Refining a minibinder against a Leptospira copper-binding protein

A leucine on a helix, with glutamates around it and a glycine-containing loop just beyond, marks the site on the target, a copper-binding protein from an unclassified Leptospira. The binder is a 92-residue minibinder.

Target sequence, possibly one domain of the protein: MSIEYRVDGMTCGHCVKTVEESFLENGIKAKADKERNIVILDSELSEESLKSMKDNLQEAGYSLGSKINS

Starting binder: QSEMEWLKEMVKDMTARRAMRIARKHERKYAGYIIPQFESPFPEGAKLSDNTWFMVGFDEKTNEIIGGLVEIDEKKKVLTVLNSFRMPAKPN

Predicted structure:
């Protein structure tokens, strides 16, 4: 079952690739969905990974939010 | 569909500069890990362990991007390459 996290700031046409590459920089497979403002992962982020990804995405101009329960 | 295909798709259009940046971060993260001398292929579509990660390397001599699925043993500080591929980097 996939896990979804909110990502704000995906306003440009290539933002999906940028977000996905940010996750790859931390060794994580990710698929971004600009229309739903989420990133889709294969598993929940650990506390350490969540902190790292928030920092990495903020540096690139994106805000990584909470896990979505739906 | 497979993790290898996802990684190939992620790196296929990367420039050497982009790939080297990612490869440097990965190299720093696992500096000092022991890498066994051989790679063992795994069946396509097999489930990977929770300790499986996606890595990028770069070969400056050949201007190639190296992608790999790796298994990390944090206790033993061992990085095992499960599968890998090479492809040319795009011009900067």
């Amino acid at each position: 079952m996939s896990i979804e996290y909110r990502v704000d700031g995906m306003t440009c046409g290539h933002c999906v690739k940028t977000v996905e590459e940010s996750f790859l920089e931390n060794g994580i497979k990710a698929k971004a969905d600009k229309e739903r403002n989420i990133v889709i992962l294969d598993s929940e982020l650990s506390e350490e990974s969540l902190k790292s990804m928030k920092d990495n995405l903020q540096e690139a101009g994106y805000s990584l939010g909470s896990k979505i329960n739906s | 569909q497979s993790e290898m295909e996802w990684l190939k798709e992620m790196v296929k259009d990367m420039t050497a500069r982009r790939a080297m940046r990612i490869a440097r971060k990965h190299e720093r993260k696992y500096a000092g890990y022991i890498i066994p001398q051989f790679e063992s292929p795994f069946p396509e579509g097999a489930k990977l362990s929770d300790n499986t990660w996606f890595m990028v390397g770069f070969d400056e001599k050949t201007n190639e991007i190296i992608g790999g699925l790796v298994e990390i043993d944090e206790k033993k500080k061992v990085l095992t390459v499960l599968n890998s591929f090479r492809m040319p980097a795009k011009p900067n």

That leucine is the target's Leu24, and the binder meets the surface around it with two helices and a strand. Each variant is made from the current lead, the best design so far, and compared with it. Every structure here, and every gain, loss or tie, is estimated by computation rather than measured.

1. With arginine in place of Lys29, in the binder's second helix, predicted affinity holds steady. The lysine only grazes the target's Asn26, and the arginine finds no lasting partner. Swapping one positive side chain for another at the rim seems to matter little, and the starting design remains the current lead.

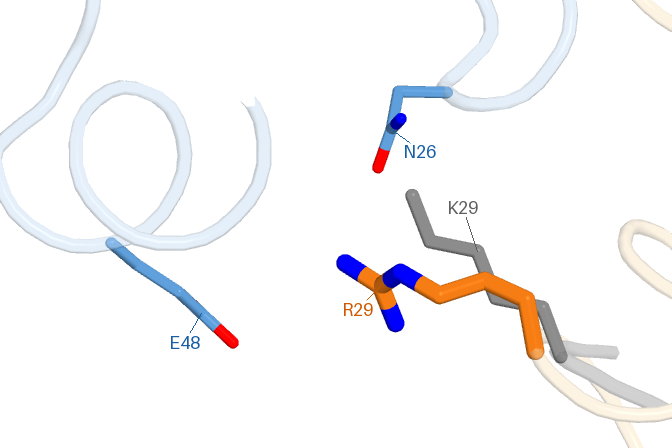
Arginine in place of binder Lys29 near target Asn26 and Glu48, with the old side chain gray, the new one orange and target residues blue. Each close-up shows one of several predicted models, with close polar atoms joined by dashes; the discussion ignores those that don't recur across predictions.

2. Alanine in place of Glu9, in the binder's first helix, leaves the design about as likely to bind, by the model. A hydrogen bond from this position's backbone to the target's Lys17 disappears. That bond apparently contributes little, and the change is not kept.

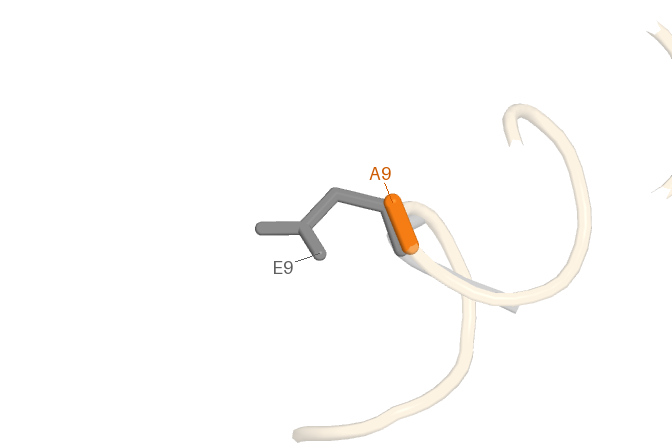
Alanine in place of binder Glu9, with no target residue near enough to draw.

3. Alanine goes in place of Val56, on the binder's strand, and predicted affinity falls steeply. The valine rests against the target's Leu24, whereas the variant cannot be placed on the target with any certainty. Alanine lacks valine's two branching methyl groups, so it probably fits the leucine too loosely. Val56 stays.

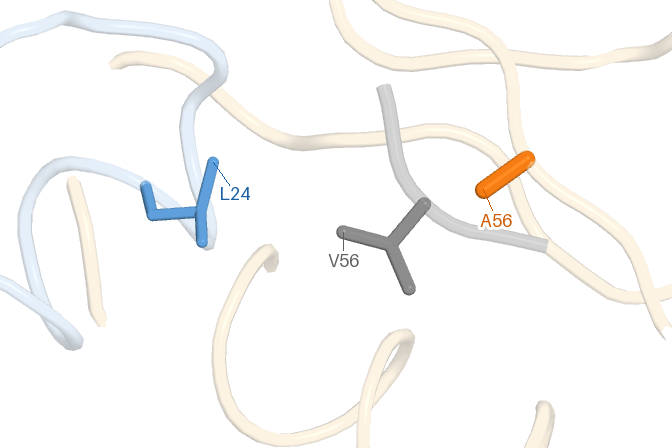
Alanine in place of binder Val56 beside target Leu24, with the variant overlaid on the earlier pose.

4. A variant with arginine in place of Lys29, arginine in place of Trp53 and tyrosine in place of Phe54 is superior by the score. On the strand, Arg53 keeps the tryptophan's contact with target Gly27 but not with Ile28. Tyr54 retains the backbone hydrogen bond to Gly27 and lies against target Lys29, though no longer against the glycine. Binder Arg29 again has no regular partner.

The binder's Glu3 also moves clear of the target's Asp42, which may ease repulsion between the acids. Since Arg29 was neutral alone, the strand changes are the likelier cause, but they cannot be separated. All three carry forward into the current lead.

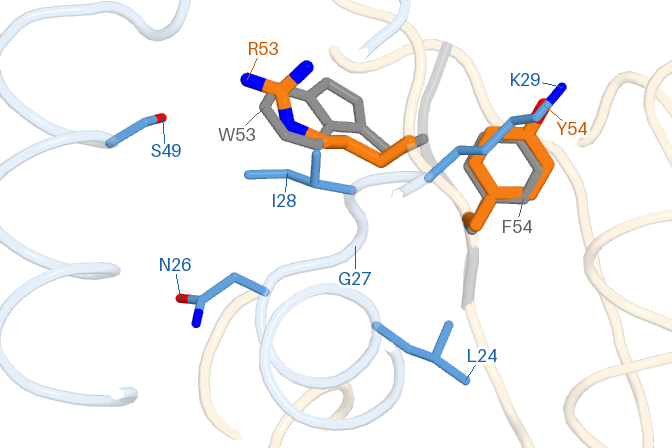
Tyrosine in place of binder Phe54 and arginine in place of Trp53, near target Gly27, Ile28 and Lys29.

5. Histidine in place of Arg18, aspartate in place of Tyr54 and proline in place of Val56 make the design far less likely to bind, by the model. No reliable pose emerges. In the current lead, Arg18 on the second helix forms salt bridges with target Glu21 and Glu25, while the other two residues meet the target's loop and Leu24. Proline lacks a backbone NH and can disrupt a strand, but any of the changes could be responsible.

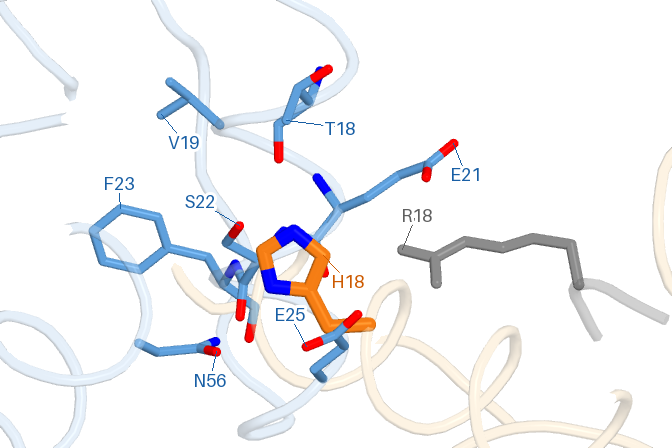
Histidine in place of binder Arg18 near target Glu21 and Glu25, with the variant overlaid on the earlier pose.

6. With threonine in place of Asp13, phenylalanine in place of His26 and arginine in place of Tyr54, predicted affinity falls. Thr13, in a loop, gains a hydrogen bond to target Lys17. Phe26 touches target Gly27, but its ring cannot make the histidine's hydrogen bonds to the backbone of target Leu24 and Glu25.

Arg54 keeps its backbone bond and pairs with target Asp42, yet sits near the like charge of target Lys29. Binder Glu3 pairs with that lysine but again approaches Asp42. The new bonds apparently fail to offset the costs, and the variant is dropped.

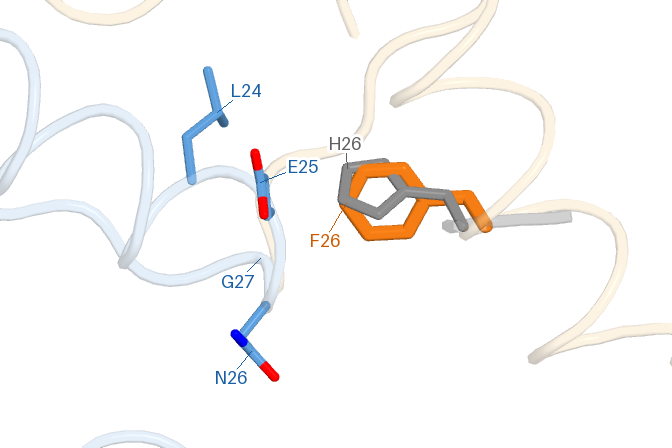
Phenylalanine in place of binder His26, beside target Leu24, Glu25, Asn26 and Gly27.

7. Aspartate in place of Met14, glutamate in place of Lys25 and glutamate in place of Leu48 give a design that is far inferior by the score. Met14, in a loop, lay against target Glu21, and the aspartate now puts a like charge there. Binder position 25, in the second helix, loses its salt bridge to the target's Glu25, and binder Ile22 loses hold of the same glutamate. Position 48 stays out of contact.

Binder Arg29 picks up hydrogen bonds to target Glu25 and Asn26, but bringing acids to an acidic helix plausibly costs more. None of the changes is kept.

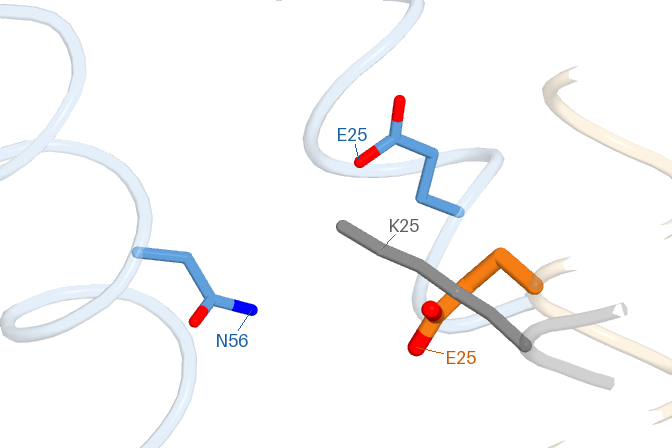
Glutamate in place of binder Lys25, near target Glu25 and Asn56.

8. With valine in place of Tyr54, predicted affinity rises. The backbone hydrogen bond to target Gly27 persists, while the side chain leaves target Lys29 and nestles against Gly27 and Ile28. Binder Glu3 now touches that lysine, despite nearing target Asp42, and binder Trp6 reaches target Lys31. Valine is compact and favors strands, so it may let the surfaces settle closer together. This variant becomes the current lead.

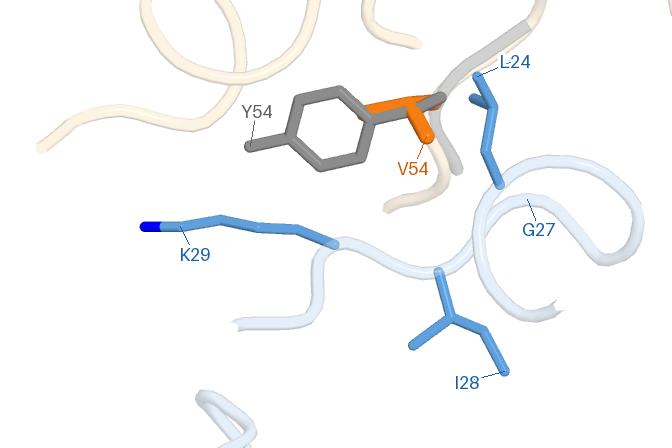
Valine in place of binder Tyr54, with target Leu24, Gly27, Ile28 and Lys29.

9. Phenylalanine in place of Arg18 makes the binder much less likely to bind, by the model. The arginine bridges target Glu21 and Glu25, while the variant has no dependable docked position. A bulky nonpolar ring probably suits the space beside these carboxylates poorly, and Arg18 stays.

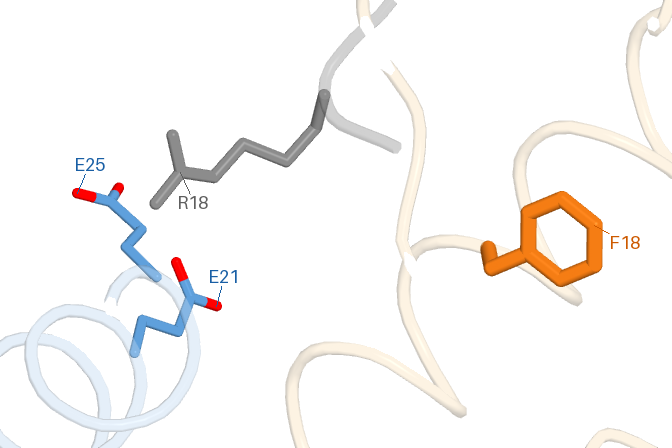
Phenylalanine in place of binder Arg18 near target Glu21 and Glu25, with the variant overlaid on the earlier pose.

10. Lysine in place of Gln1, glutamine in place of Arg18 and lysine in place of Ile22 send predicted affinity sharply down. In the current lead, the backbone of Gln1 bonds to target Lys29, Arg18 pairs with the glutamates, and Ile22 leans on target Glu25. The variant's pose is too uncertain to show which change does the harm, and all are discarded.

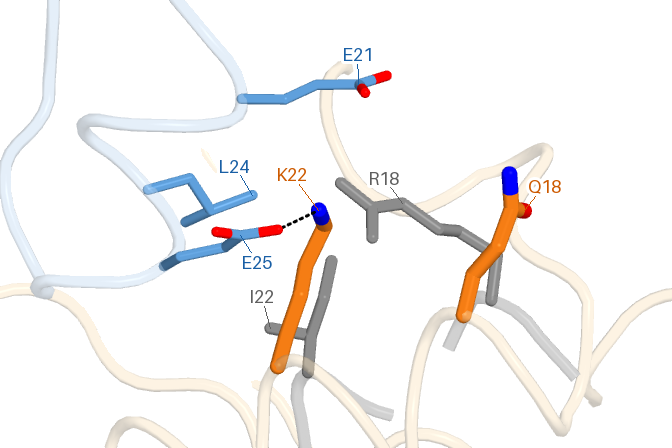
Lysine in place of binder Ile22 and glutamine in place of Arg18, near target Glu21, Leu24 and Glu25.

11. The variant with tyrosine in place of Val56 is greatly inferior by the score. The tyrosine fails to keep valine's contact with target Leu24. Binder Trp6 also loses target Lys31, and binder Val54 loses target Ile28. Together with the alanine result, this suggests a space fitted to valine, where smaller and larger side chains both do badly.

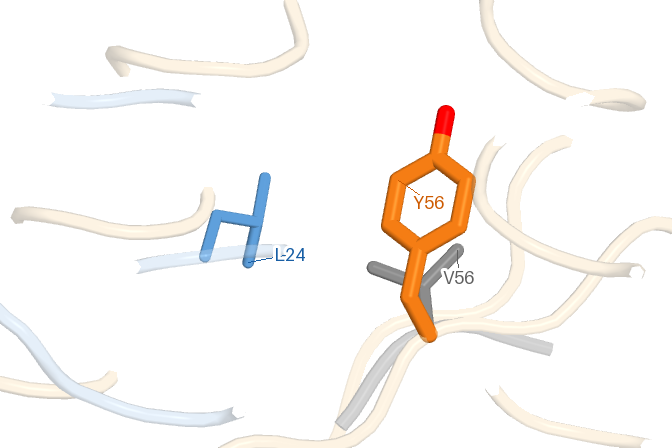
Tyrosine in place of binder Val56, beside target Leu24.

12. With histidine in place of Ser2, near the binder's amino terminus, predicted affinity falls. Both residues merely brush the target's Lys29, so the contacts do not explain the decline. The serine is retained.

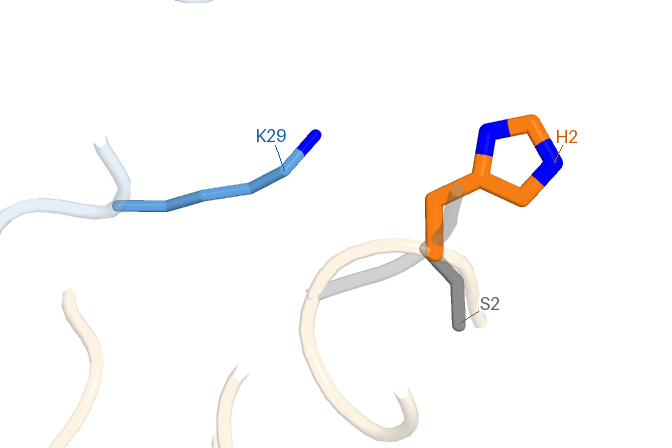
Histidine in place of binder Ser2, near target Lys29.

13. Phenylalanine in place of Trp6, glutamine in place of Arg18 and phenylalanine in place of His26 leave the design less likely to bind, by the model. From the first helix, Trp6 spreads across target Leu24 and Ile28 through Lys31, and hydrogen-bonds to the backbone of Ala30. Phe6, smaller and without a ring NH, reaches only target Lys29, which binder Glu3 no longer touches. Gln18 just skims target Glu21.

Phe26 trades the histidine's bonds for a backbone bond to target Glu25 and contacts from there to Gly27. Binder Ile22 gains target Glu21 and Leu24, and binder Lys25 pairs with target Glu59. Losing the tryptophan's broad footprint may outweigh these gains, though it is not tested alone. The current lead stands.

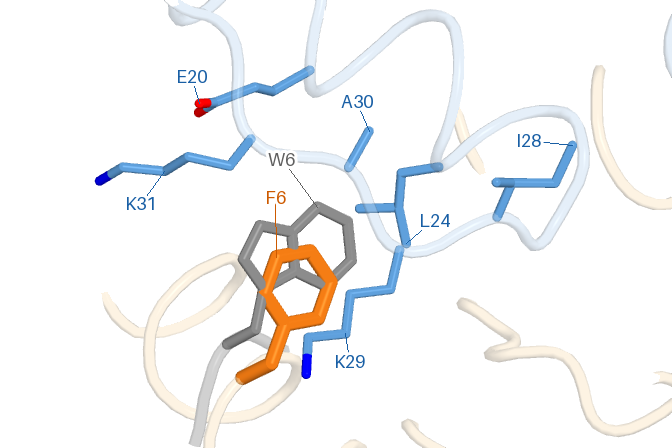
Phenylalanine in place of binder Trp6, with target Leu24, Ile28, Lys29, Ala30 and Lys31.

14. Serine in place of Lys25 is inferior by the score. The lysine lies along the target's Glu25 and forms a salt bridge with it, whereas the short, neutral serine hardly reaches. Binder Arg21 pairs with that glutamate instead, and binder Arg29 bonds to target Asn26, but these seem not to replace the lysine's reach and charge. Lys25 stays.

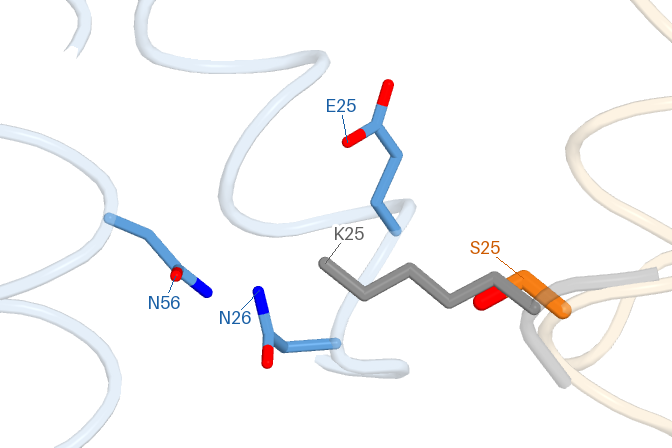
Serine in place of binder Lys25, near target Glu25, Asn26 and Asn56.

15. With tyrosine in place of Arg18, predicted affinity falls a long way. The salt bridges to target Glu21 and Glu25 give way to a hydrogen bond with Glu25. As with phenylalanine, an aromatic ring appears unwelcome here, even with a polar tip, and the change is rejected.

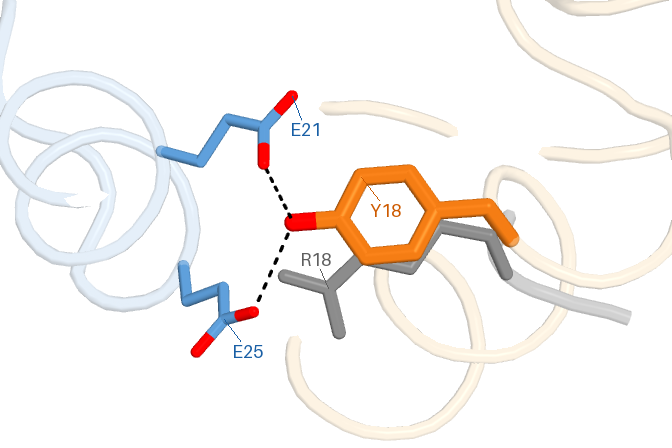
Tyrosine in place of binder Arg18, with target Glu21 and Glu25.

16. Asparagine in place of Arg18 leaves predicted affinity essentially level. The asparagine hydrogen-bonds to target Glu21, binder Arg21 takes up a salt bridge with target Glu25, and binder His26 touches target Leu24. A positive charge at position 18 therefore looks dispensable when a small polar residue and its neighbors can serve the glutamates. With no gain, the current lead keeps Arg18.

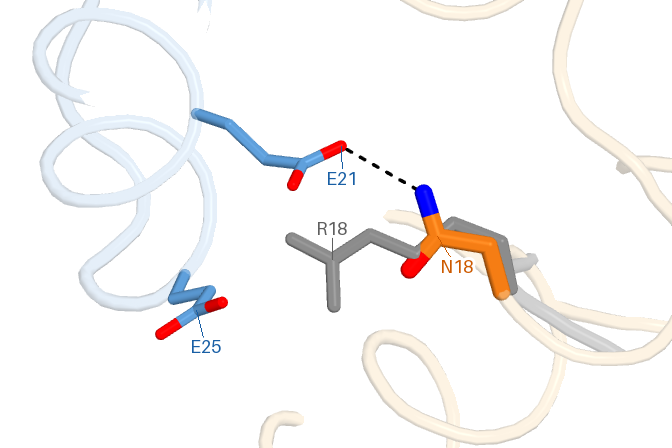
Asparagine in place of binder Arg18, with target Glu21 and Glu25.

17. A variant with glutamate in place of Gln1, isoleucine in place of Leu7 and glutamate in place of Arg18 is less likely to bind, by the model. Glu1 keeps the backbone bond to target Lys29 and adds a salt bridge to target Lys31. Ile7, in the first helix, loses the leucine's contact with target Leu24. Glu18 engages neither target glutamate, although binder Arg21 again pairs with Glu25. Either loss could outweigh the new bridges, and nothing carries forward.

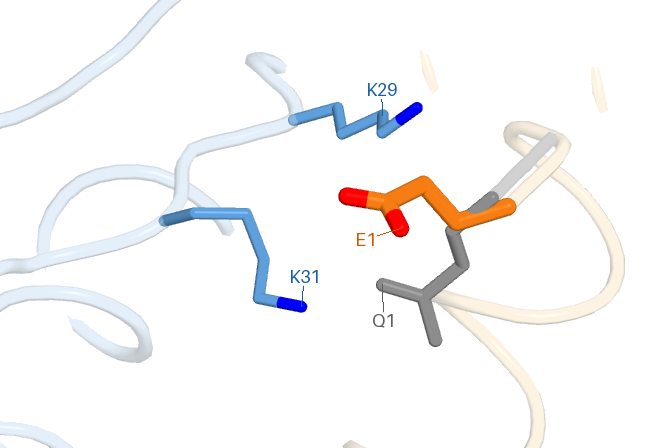
Glutamate in place of binder Gln1, near target Lys29 and Lys31.

18. With tyrosine in place of Leu7, serine in place of Met14 and alanine in place of Arg53, the design is far inferior by the score. In the current lead, Leu7 meets target Leu24, Met14 lightly touches target Glu21 and Leu24, and Arg53 rests on target Gly27. The variant yields no trustworthy arrangement and is set aside. Crowding by the tyrosine is one possible cause, but shortening the other side chains may also count.

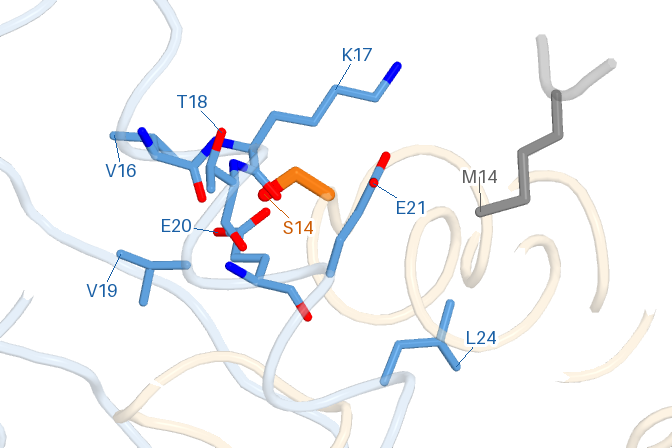
Serine in place of binder Met14 near target Lys17, Glu20, Glu21 and Leu24, with the variant overlaid on the earlier pose.

19. Tyrosine in place of Ser49, in a binder loop, leaves the design about equal by the score. Neither residue holds a contact with the target, and binder Val54 slips off target Ile28 at no evident cost. The change is not adopted.

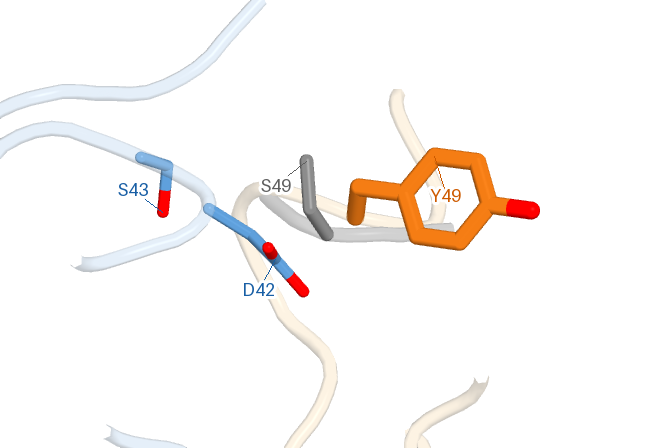
Tyrosine in place of binder Ser49, with target Asp42 and Ser43.

The best design overall is variant 8, with arginine in place of Lys29, arginine in place of Trp53 and valine in place of Phe54. Its predicted affinity is far above that of the start, and its interface is modelled with confidence.

Final binder: QSEMEWLKEMVKDMTARRAMRIARKHERRYAGYIIPQFESPFPEGAKLSDNTRVMVGFDEKTNEIIGGLVEIDEKKKVLTVLNSFRMPAKPN

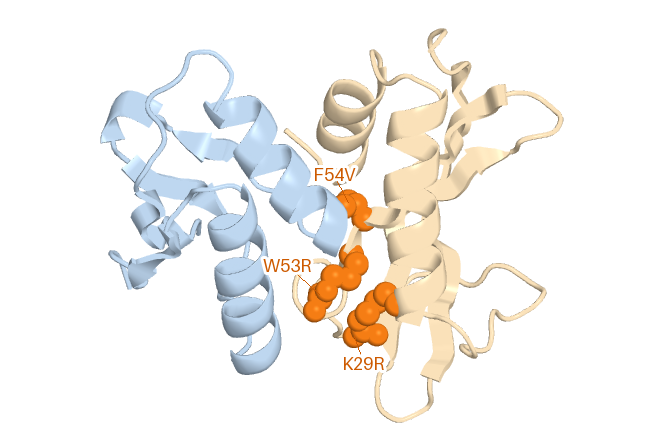
The whole final complex, with the target pale blue, the binder pale orange and side chains that differ from the start as orange spheres.

The predictions favor close nonpolar cover for the target's Leu24, supplied by binder Trp6, Leu7, Met10 and Val56. Position 56 needs valine's size, with alanine and tyrosine both faring very badly. Along the target's loop, the favored arrangement has a compact valine at binder position 54, its backbone bonded to target Gly27, with Arg53 alongside. The rings of binder Trp6 and His26 can hydrogen-bond to the target's backbone and seem worth keeping, although they were changed only in combinations.

Facing the target's Glu21 and Glu25, the predictions favor lysine at binder position 25 and arginine or asparagine at position 18, with Ile22 between them. They disfavor aromatic rings at position 18, histidine at position 2 and, on evidence from combined changes, acids opposite the glutamates. The replacements tried alone at peripheral binder positions 9, 29 and 49 make little predicted difference.